Researcher: The target is a YlbF family regulator from a Clostridiales bacterium, possibly a single domain of it. The site is a helical surface mixing hydrophobic and polar side chains, and the binder is a 68-residue minibinder.

Target sequence: MEIMQAAEQLGRAIKESELYRRFESAKSAYENDQTLMGYLGEYQADKKTLERAGQMEEVDTHLVDTLNERIDELYKLVTENPVYIEYVGAQEAVNRLMEEVNIKITHTITGRMPCSHGCADCASCHHEHE

Starting binder: MEEEEEYSGFFGYFRAMRKIRKLAKEYKEALKSGRDSEEAKEIYEEIIEIAKRGGLSESELLALLPEV

Predicted structure:
Amino acid sequence: MEIMQAAEQLGRAIKESELYRRFESAKSAYENDQTLMGYLGEYQADKKTLERAGQMEEVDTHLVDTLNERIDELYKLVTENPVYIEYVGAQEAVNRLMEEVNIKITHTITGRMPCSHGCADCASCHHEHE
Amino acid sequence: MEEEEEYSGFFGYFRAMRKIRKLAKEYKEALKSGRDSEEAKEIYEEIIEIAKRGGLSESELLALLPEV
């Protein structure tokens, strides 16, 4: 099989996979959720304001307390949102797929597995050939 | 440059996300030692640069960082 033909087949397999379709659907839902996007914008804006407030020579403790309360509430609104949860989960799943593809290719070429940060058994990647 | 190729394209996009997720954990750990640590600031700046090079939208980046 020609190398470029194999690459095309791999691309089609990824594109048509349940994992990639889930990711595209979840990403679209996430990016089109205007309520969630609004919360994320407020969250980042409040964190920026809090950083600036903490750099003043005389810290306004009422402002800081108010910002911390709002940031905590916004964090909860975002991280408990089902659209956010599904997007993060789908993203993680595709990332695992892509790492597995890399491992498979490397193992096929070299007889070894690439060592990842999550691999506690990197020592299990022994030389199996001479 | 060589770094642009590392995070370019379809594989680069996912490689960028994976790197940012790892750096976000390190950033969170660095913040436990102090908000103003030079280490924390350097990690955050690296996250932003990688997001730019990987072509992540602002919304995609925010999904990786809310725990930070």
């Amino acid at each position: 099989m020609e190398i470029m033909q194999a690459a095309e087949q791999l691309g089609r397999a990824i594109k048509e996979s349940e994992l990639y379709r889930r990711f595209e659907s979840a990403k679209s839902a996430y990016e089109n959720d205007q309520t969630l996007m609004g919360y994320l914008g407020e969250y980042q804006a409040d964190k920026k304001t809090l950083e600036r407030a903490g750099q003043m020579e005389e810290v306004d403790t009422h402002l800081v307390d108010t910002l911390n309360e709002r940031i905590d509430e916004l964090y909860k609104l975002v991280t408990e949102n089902p659209v956010y949860i599904e997007y993060v989960g789908a993203q993680e799943a595709v990332n695992r797929l892509m790492e597995e593809v890399n491992i498979k290719i490397t193992h096929t070429i070299t007889g070894r597995m690439p060592c990842s940060h999550g691999c506690a058994d990197c020592a299990s990647c022994h030389h199996e050939h001479e | 440059m060589e770094e642009e190729e590392e995070y370019s394209g379809f594989f680069g996009y996912f490689r960028a996300m994976r790197k940012i997720r790892k750096l976000a954990k390190e950033y969170k750990e660095a913040l436990k030692s102090g908000r103003d640590s030079e280490e924390a600031k350097e990690i955050y700046e690296e996250i932003i640069e990688i997001a730019k090079r990987g072509g992540l939208s602002e919304s995609e980046l925010l999904a990786l960082l809310p725990e930070v």

Modeller: All the structures and outcomes here are computed, and none is measured. Initially, binder helix 2 lays aromatic residues against target Y20, F23 and M98, while helix 4 and the tail lie along target Y30, Y75 and Y84.

Researcher: The first round mutates the binder with F10→G. F10, in helix 2, rests on target I14, Y20 and M98. How does recognition change?

Modeller: It is predicted to worsen. Glycine makes no lasting contact, and binder P66 loses a backbone hydrogen bond to target Y43. Removing the ring probably leaves a hydrophobic patch uncovered.

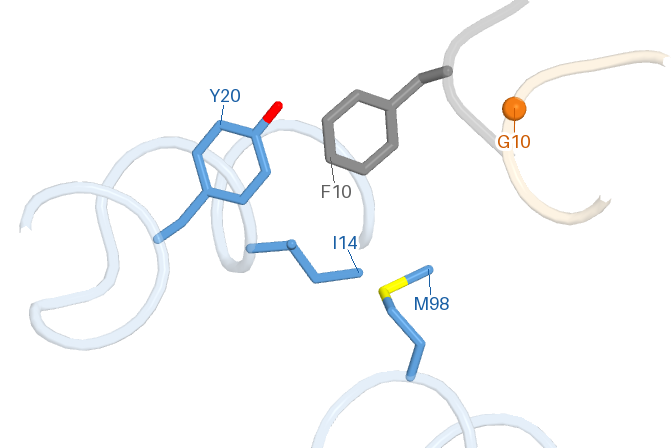
F10→G beside target I14, Y20 and M98, with the old side chain gray, the new one orange and target residues blue. These views use one predicted model apiece and draw its polar contacts as dashes; a bond that most other predictions lack is treated as absent in the text.

Researcher: Next are F10→Y, R21→L and L64→V. R21 hydrogen-bonds to target Q91 and pairs with E92; L64, in helix 4, grazes Q91. Stronger or weaker?

Modeller: Much weaker in prediction, with no reliable binding arrangement. A buried hydroxyl or the loss of arginine's polar contacts could be responsible.

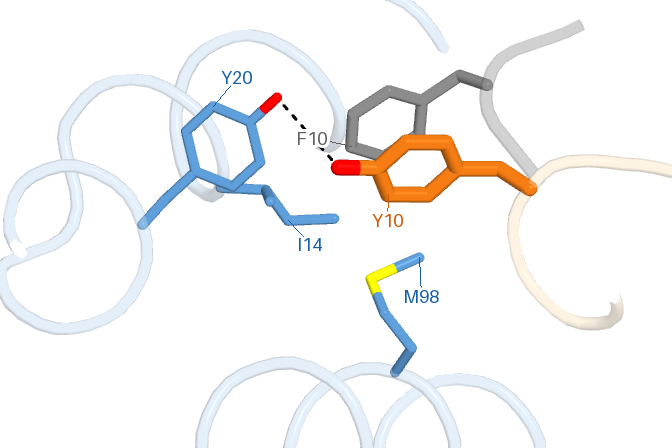
F10→Y beside target I14, Y20 and M98.

Researcher: K22, in helix 2, has no lasting target contact. Would K22→F bind less well?

Modeller: No, about as well, by prediction. The ring finds no steady partner either. The binder's tail loses contacts with target Y75 and K47, apparently at little cost. We keep the starting design.

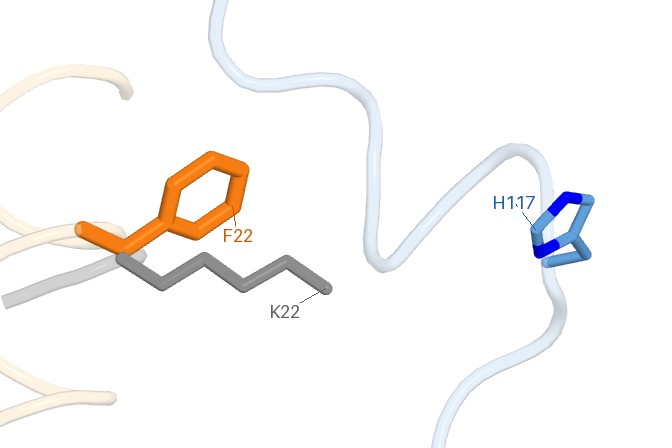
K22→F with target H117.

Researcher: F11 lies against target M98. If I introduce F11→Y, does binding go down?

Modeller: Yes, predicted binding drops. Tyrosine still meets M98, but binder F14 no longer does. The hydroxyl may disturb how the neighbouring rings fit around that methionine.

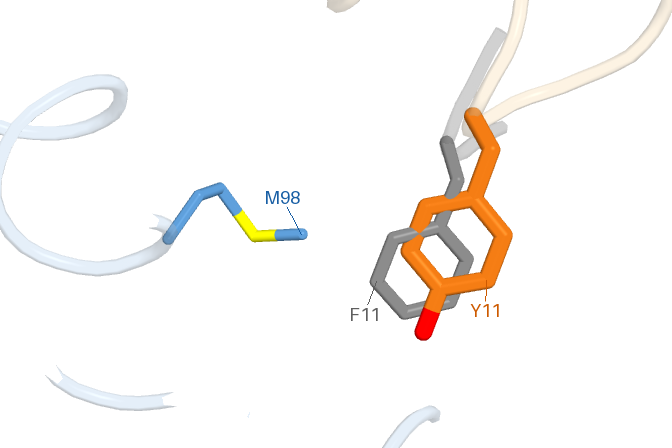
F11→Y beside target M98.

Researcher: What do M17→I, K32→R and K52→E do to recognition? M17 rests on target Q91; the lysines, in helices 2 and 3, have no steady partners.

Modeller: Predicted recognition improves, making this the working design. I17 still meets Q91, R32 and E52 stay unengaged, and binder E67 slips off target Y75. These contacts don't explain the gain.

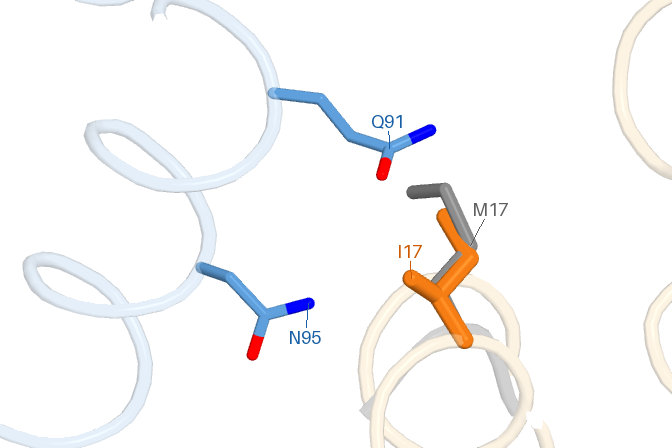
M17→I beside target Q91 and N95.

Researcher: Now R21→A, E60→K and A63→S. R21 engages target Q91 and E92. In helix 4, E60 salt-bridges to target K27, while A63 nestles against Y30 and Y87, with backbone bonds to Y30 and Y84. Stronger or weaker?

Modeller: Far weaker, in prediction, and the binder can't be placed confidently. Lysine might repel target K27, and serine might crowd the tyrosines, but neither is tested alone.

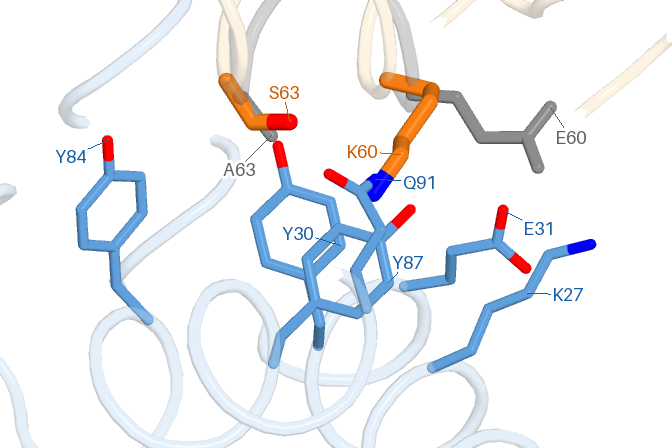
A63→S and E60→K laid onto the earlier pose, with target K27, Y30, E31, Y84, Y87 and Q91.

Researcher: Would I17→A, L65→R and P66→D bind less well? I17 touches target Q91, L65 brushes Y43 and Q44, and P66, in the tail, sits on Y75.

Modeller: Yes, far less well is the prediction, with no dependable pose. Putting charges beside the target's aromatic rings is one plausible cause.

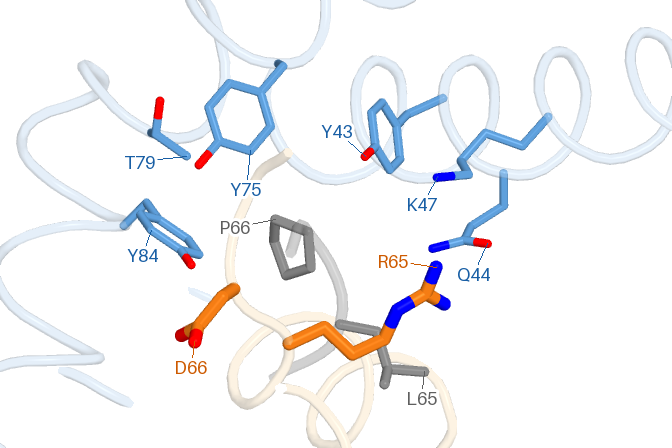
P66→D and L65→R laid onto the earlier pose, with target Y43, Q44, K47, Y75, T79 and Y84.

Researcher: S8 in a loop, A30 in helix 2 and E45 in helix 3 make no stable target contacts. With S8→K, A30→L and E45→D, does binding fall?

Modeller: No, it is expected to hold steady. The replacements also stay out of the interface, and the working design stands.

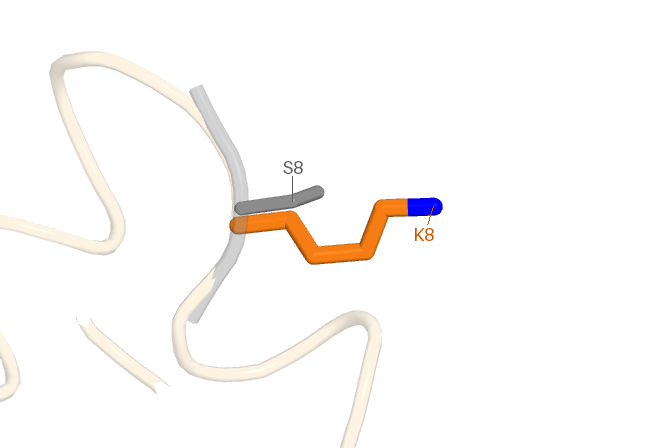
S8→K, with no target residue close enough to draw.

Researcher: How do F14→Y, L64→V and L65→T affect recognition? F14 lies against target F23, V94, N95 and M98; the leucines only skim the target.

Modeller: Predicted recognition worsens sharply, leaving no trustworthy pose. The hydroxyl may fit poorly, or valine and threonine, which favor helices less than leucine, may unsettle helix 4.

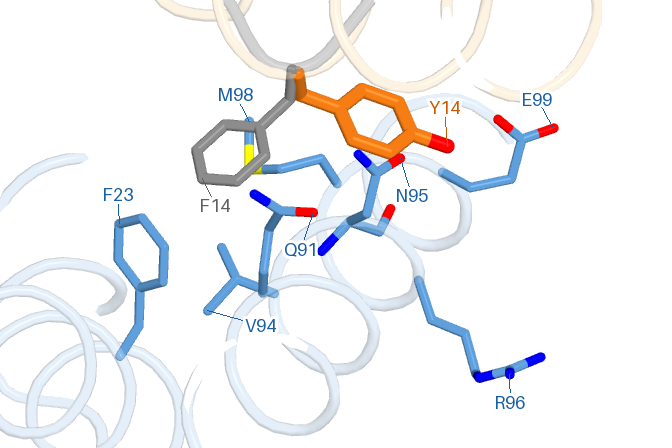
F14→Y laid onto the earlier pose, with target F23, Q91, V94, N95, R96, M98 and E99.

Researcher: Consider F10→Y, A63→D and E67→D. F10 covers its hydrophobic patch, A63 sits among the target's tyrosines, and E67 grazes target Y75. Stronger or weaker?

Modeller: A much weaker predicted binder, without a credible pose. Burying aspartate among rings could be costly, though F10→Y is also a suspect.

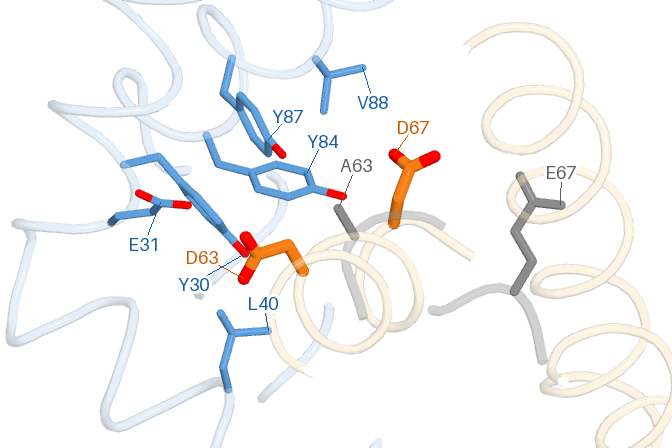
A63→D and E67→D with target Y30, E31, L40, Y84, Y87 and V88.

Researcher: Would R21→E, S57→Q and V68→A bind less well? R21 bonds to target Q91 and E92, while loop residues S57 and V68 brush target E31 and K47, respectively.

Modeller: Yes, far less well, as modelled. The binder shifts: E21 only grazes target N95, Q57 has no partner, and binder E60 stops resting on target K27. New hydrogen bonds, including A68's backbone to target K47, don't compensate. Repulsion between E21 and target E92 may contribute.

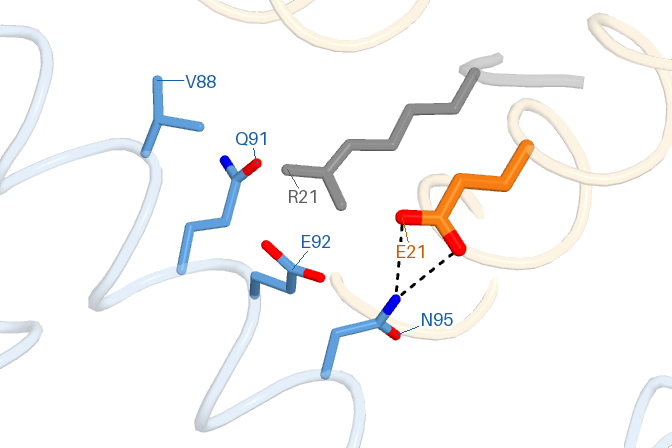
R21→E with target V88, Q91, E92 and N95.

Researcher: P66 rests on target Y75. With P66→I, does binding go down?

Modeller: No, predicted binding goes up, and this becomes the working design. Isoleucine reaches target L40, Y43, Y75, V78 and Y84, and binder E67 gains a backbone bond to Y84. The branched side chain probably fills a hydrophobic pocket that proline only edges into.

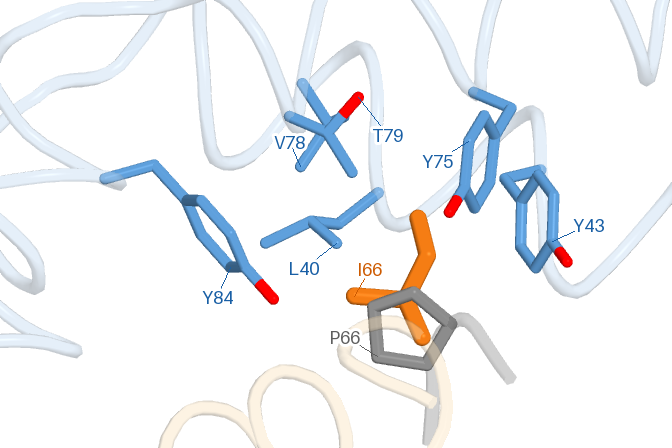
P66→I with target L40, Y43, Y75, V78, T79 and Y84.

Researcher: What about recognition with R18→F, R21→A and I66→F? R18 hydrogen-bonds to target N95 and touches E99, R21 bonds to Q91, and I66 occupies that pocket.

Modeller: It worsens in prediction. F66 keeps the pocket and adds target T79, but F18 merely leans on target N95, A21 loses contact, and binder F14 lets go of N95. The missing hydrogen bonds may outweigh the added packing.

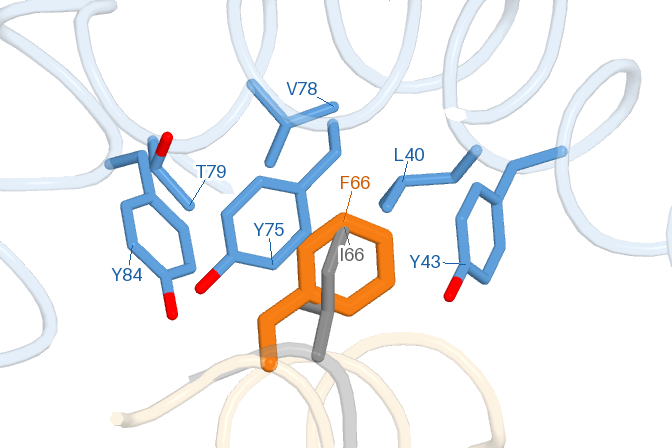
I66→F with target L40, Y43, Y75, V78, T79 and Y84.

Researcher: Take F11→Y, R18→L and I66→Y. F11 now touches target M98 and V101; R18 and I66 are as before. Stronger or weaker?

Modeller: Much weaker, by prediction. Y11 loses target V101, L18 hardly reaches N95, and Y66 stays in the pocket but loses Y84. F11→Y was unfavorable alone, so tyrosine at 66 needn't be the cause.

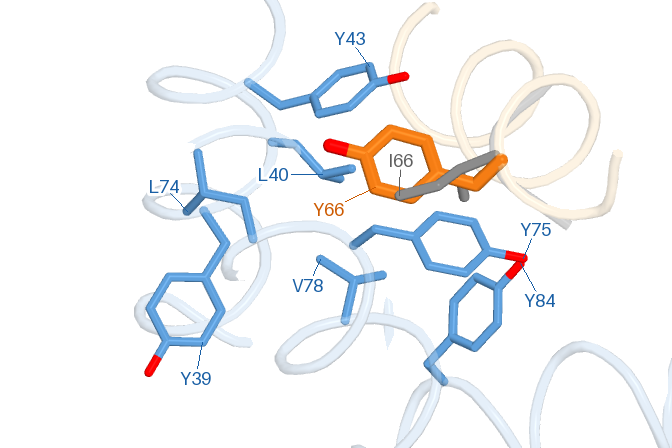
I66→Y with target Y39, L40, Y43, L74, Y75, V78 and Y84.

Researcher: Would K28→H, R53→A and E67→P bind less well? K28, in helix 2, and R53, in helix 3, lack steady partners. E67 touches target V88 and bonds through its backbone to Y84.

Modeller: No, it is predicted to bind better, giving a new working design. The pose shifts: H28 hydrogen-bonds to target K47, P67 rests on and backbone-bonds to target Y75, and A53 stays free. Binder Y27 and L31 also reach K47, and Y27 bonds to target E51, while binder S57 and S59 lose some contacts. The broader interface probably helps, though no mutation can be credited individually.

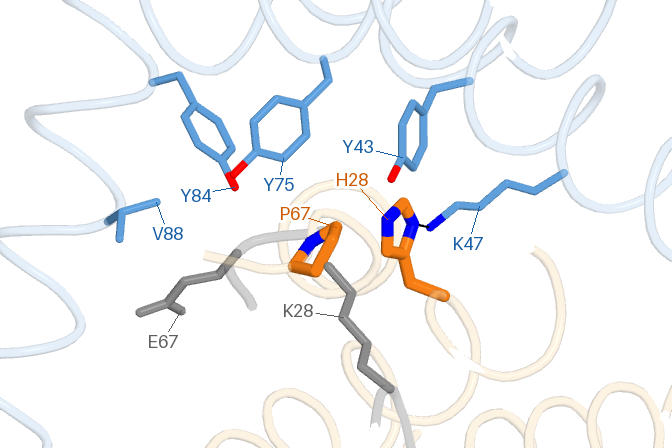
E67→P and K28→H with target Y43, K47, Y75, Y84 and V88.

Researcher: With F14→M, L31→F and R32→Q, does binding drop? F14 touches target F23, V94, N95 and M98, L31 meets K47, L50 and E51, and R32 now salt-bridges to D72.

Modeller: No, predicted binding holds level. M14 and F31 keep the same partners. Q32 loses the salt bridge, and binder Y27 and H28 stop packing against target K47, apparently affordable losses. The working design stays.

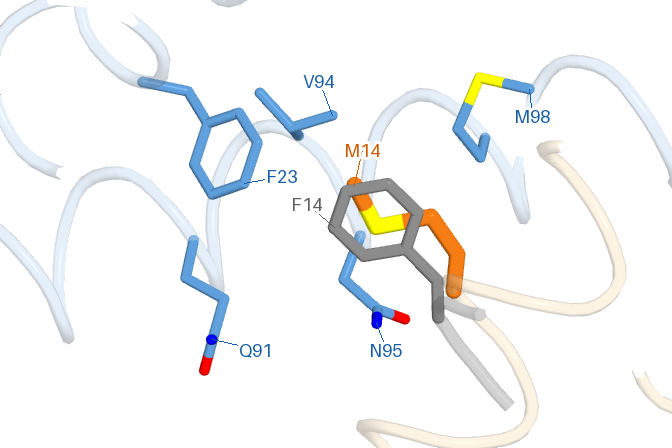
F14→M with target F23, Q91, V94, N95 and M98.

Researcher: How does recognition respond to F14→Y, L31→H and L62→D? F14 and L31 have those same partners, and L62, in helix 4, rests on target L40 and Q44.

Modeller: It is predicted to worsen. Y14 loses target F23, H31 keeps only E51, and D62 makes just glancing contact. Reduced hydrophobic packing is a plausible cause, though I can't say which position matters most.

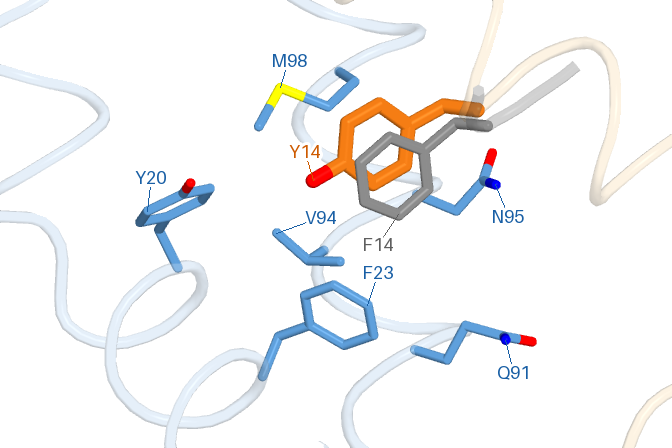
F14→Y with target Y20, F23, Q91, V94, N95 and M98.

Researcher: And F14→E alone, replacing the ring against target F23, V94, N95 and M98: stronger or weaker?

Modeller: Neither; predicted binding is about equal. Glutamate loses target F23 and V94 but keeps M98 and the backbone bond to N95, adding another hydrogen bond to N95. That may offset the lost packing, so the ring seems dispensable here.

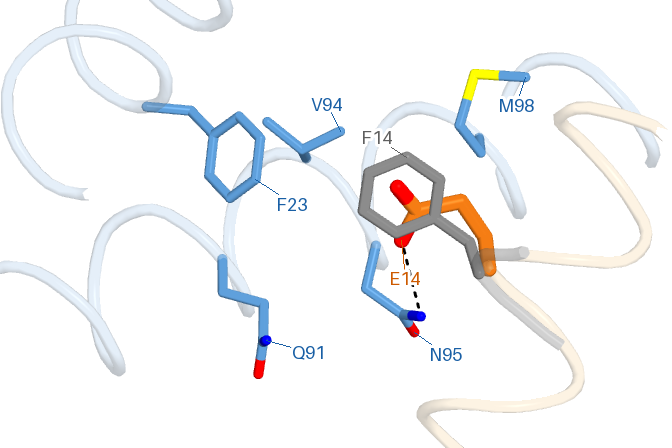
F14→E with target F23, Q91, V94, N95 and M98.

Researcher: Which design comes out best overall?

Modeller: The one carrying M17→I, K32→R, K52→E, P66→I, K28→H, R53→A and E67→P. It is predicted to bind far better than the start, with a confidently modelled interface.

Final binder: MEEEEEYSGFFGYFRAIRKIRKLAKEYHEALRSGRDSEEAKEIYEEIIEIAEAGGLSESELLALLIPV

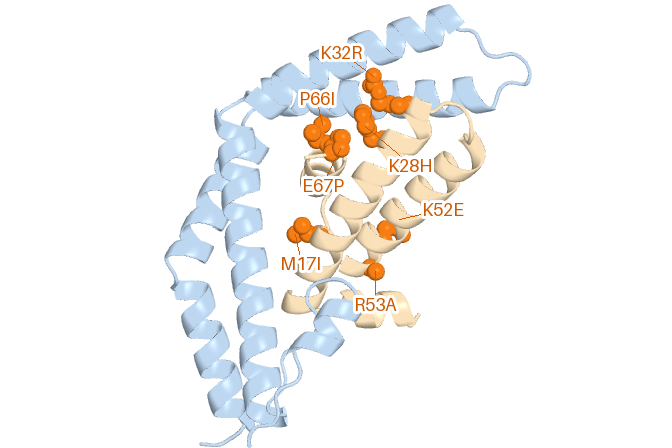
The final complex, with the target pale blue, the binder pale orange and side chains that differ from the start as orange spheres.

Researcher: What does this target want from a binder?

Modeller: The predictions most clearly favor phenylalanine at binder positions 10 and 11, around target M98, and isoleucine at 66, in the pocket between target L40, Y43, Y75, V78 and Y84. Avoid glycine at 10 and tyrosine at 11. Position 14 tolerates methionine or glutamate, although both variants with tyrosine there fare worse.

Evidence from combined mutations is less certain. It favors arginines at binder 18 and 21 for target N95 and Q91, glutamate at 60 for target K27, leucine at 62 and a small alanine at 63. It also supports proline at 67 against target Y75, with histidine at 28 and a hydrophobic residue at 31 beside target K47. Be wary of putting charges at 62, 63, 65 or 66, near the target's hydrophobic side chains.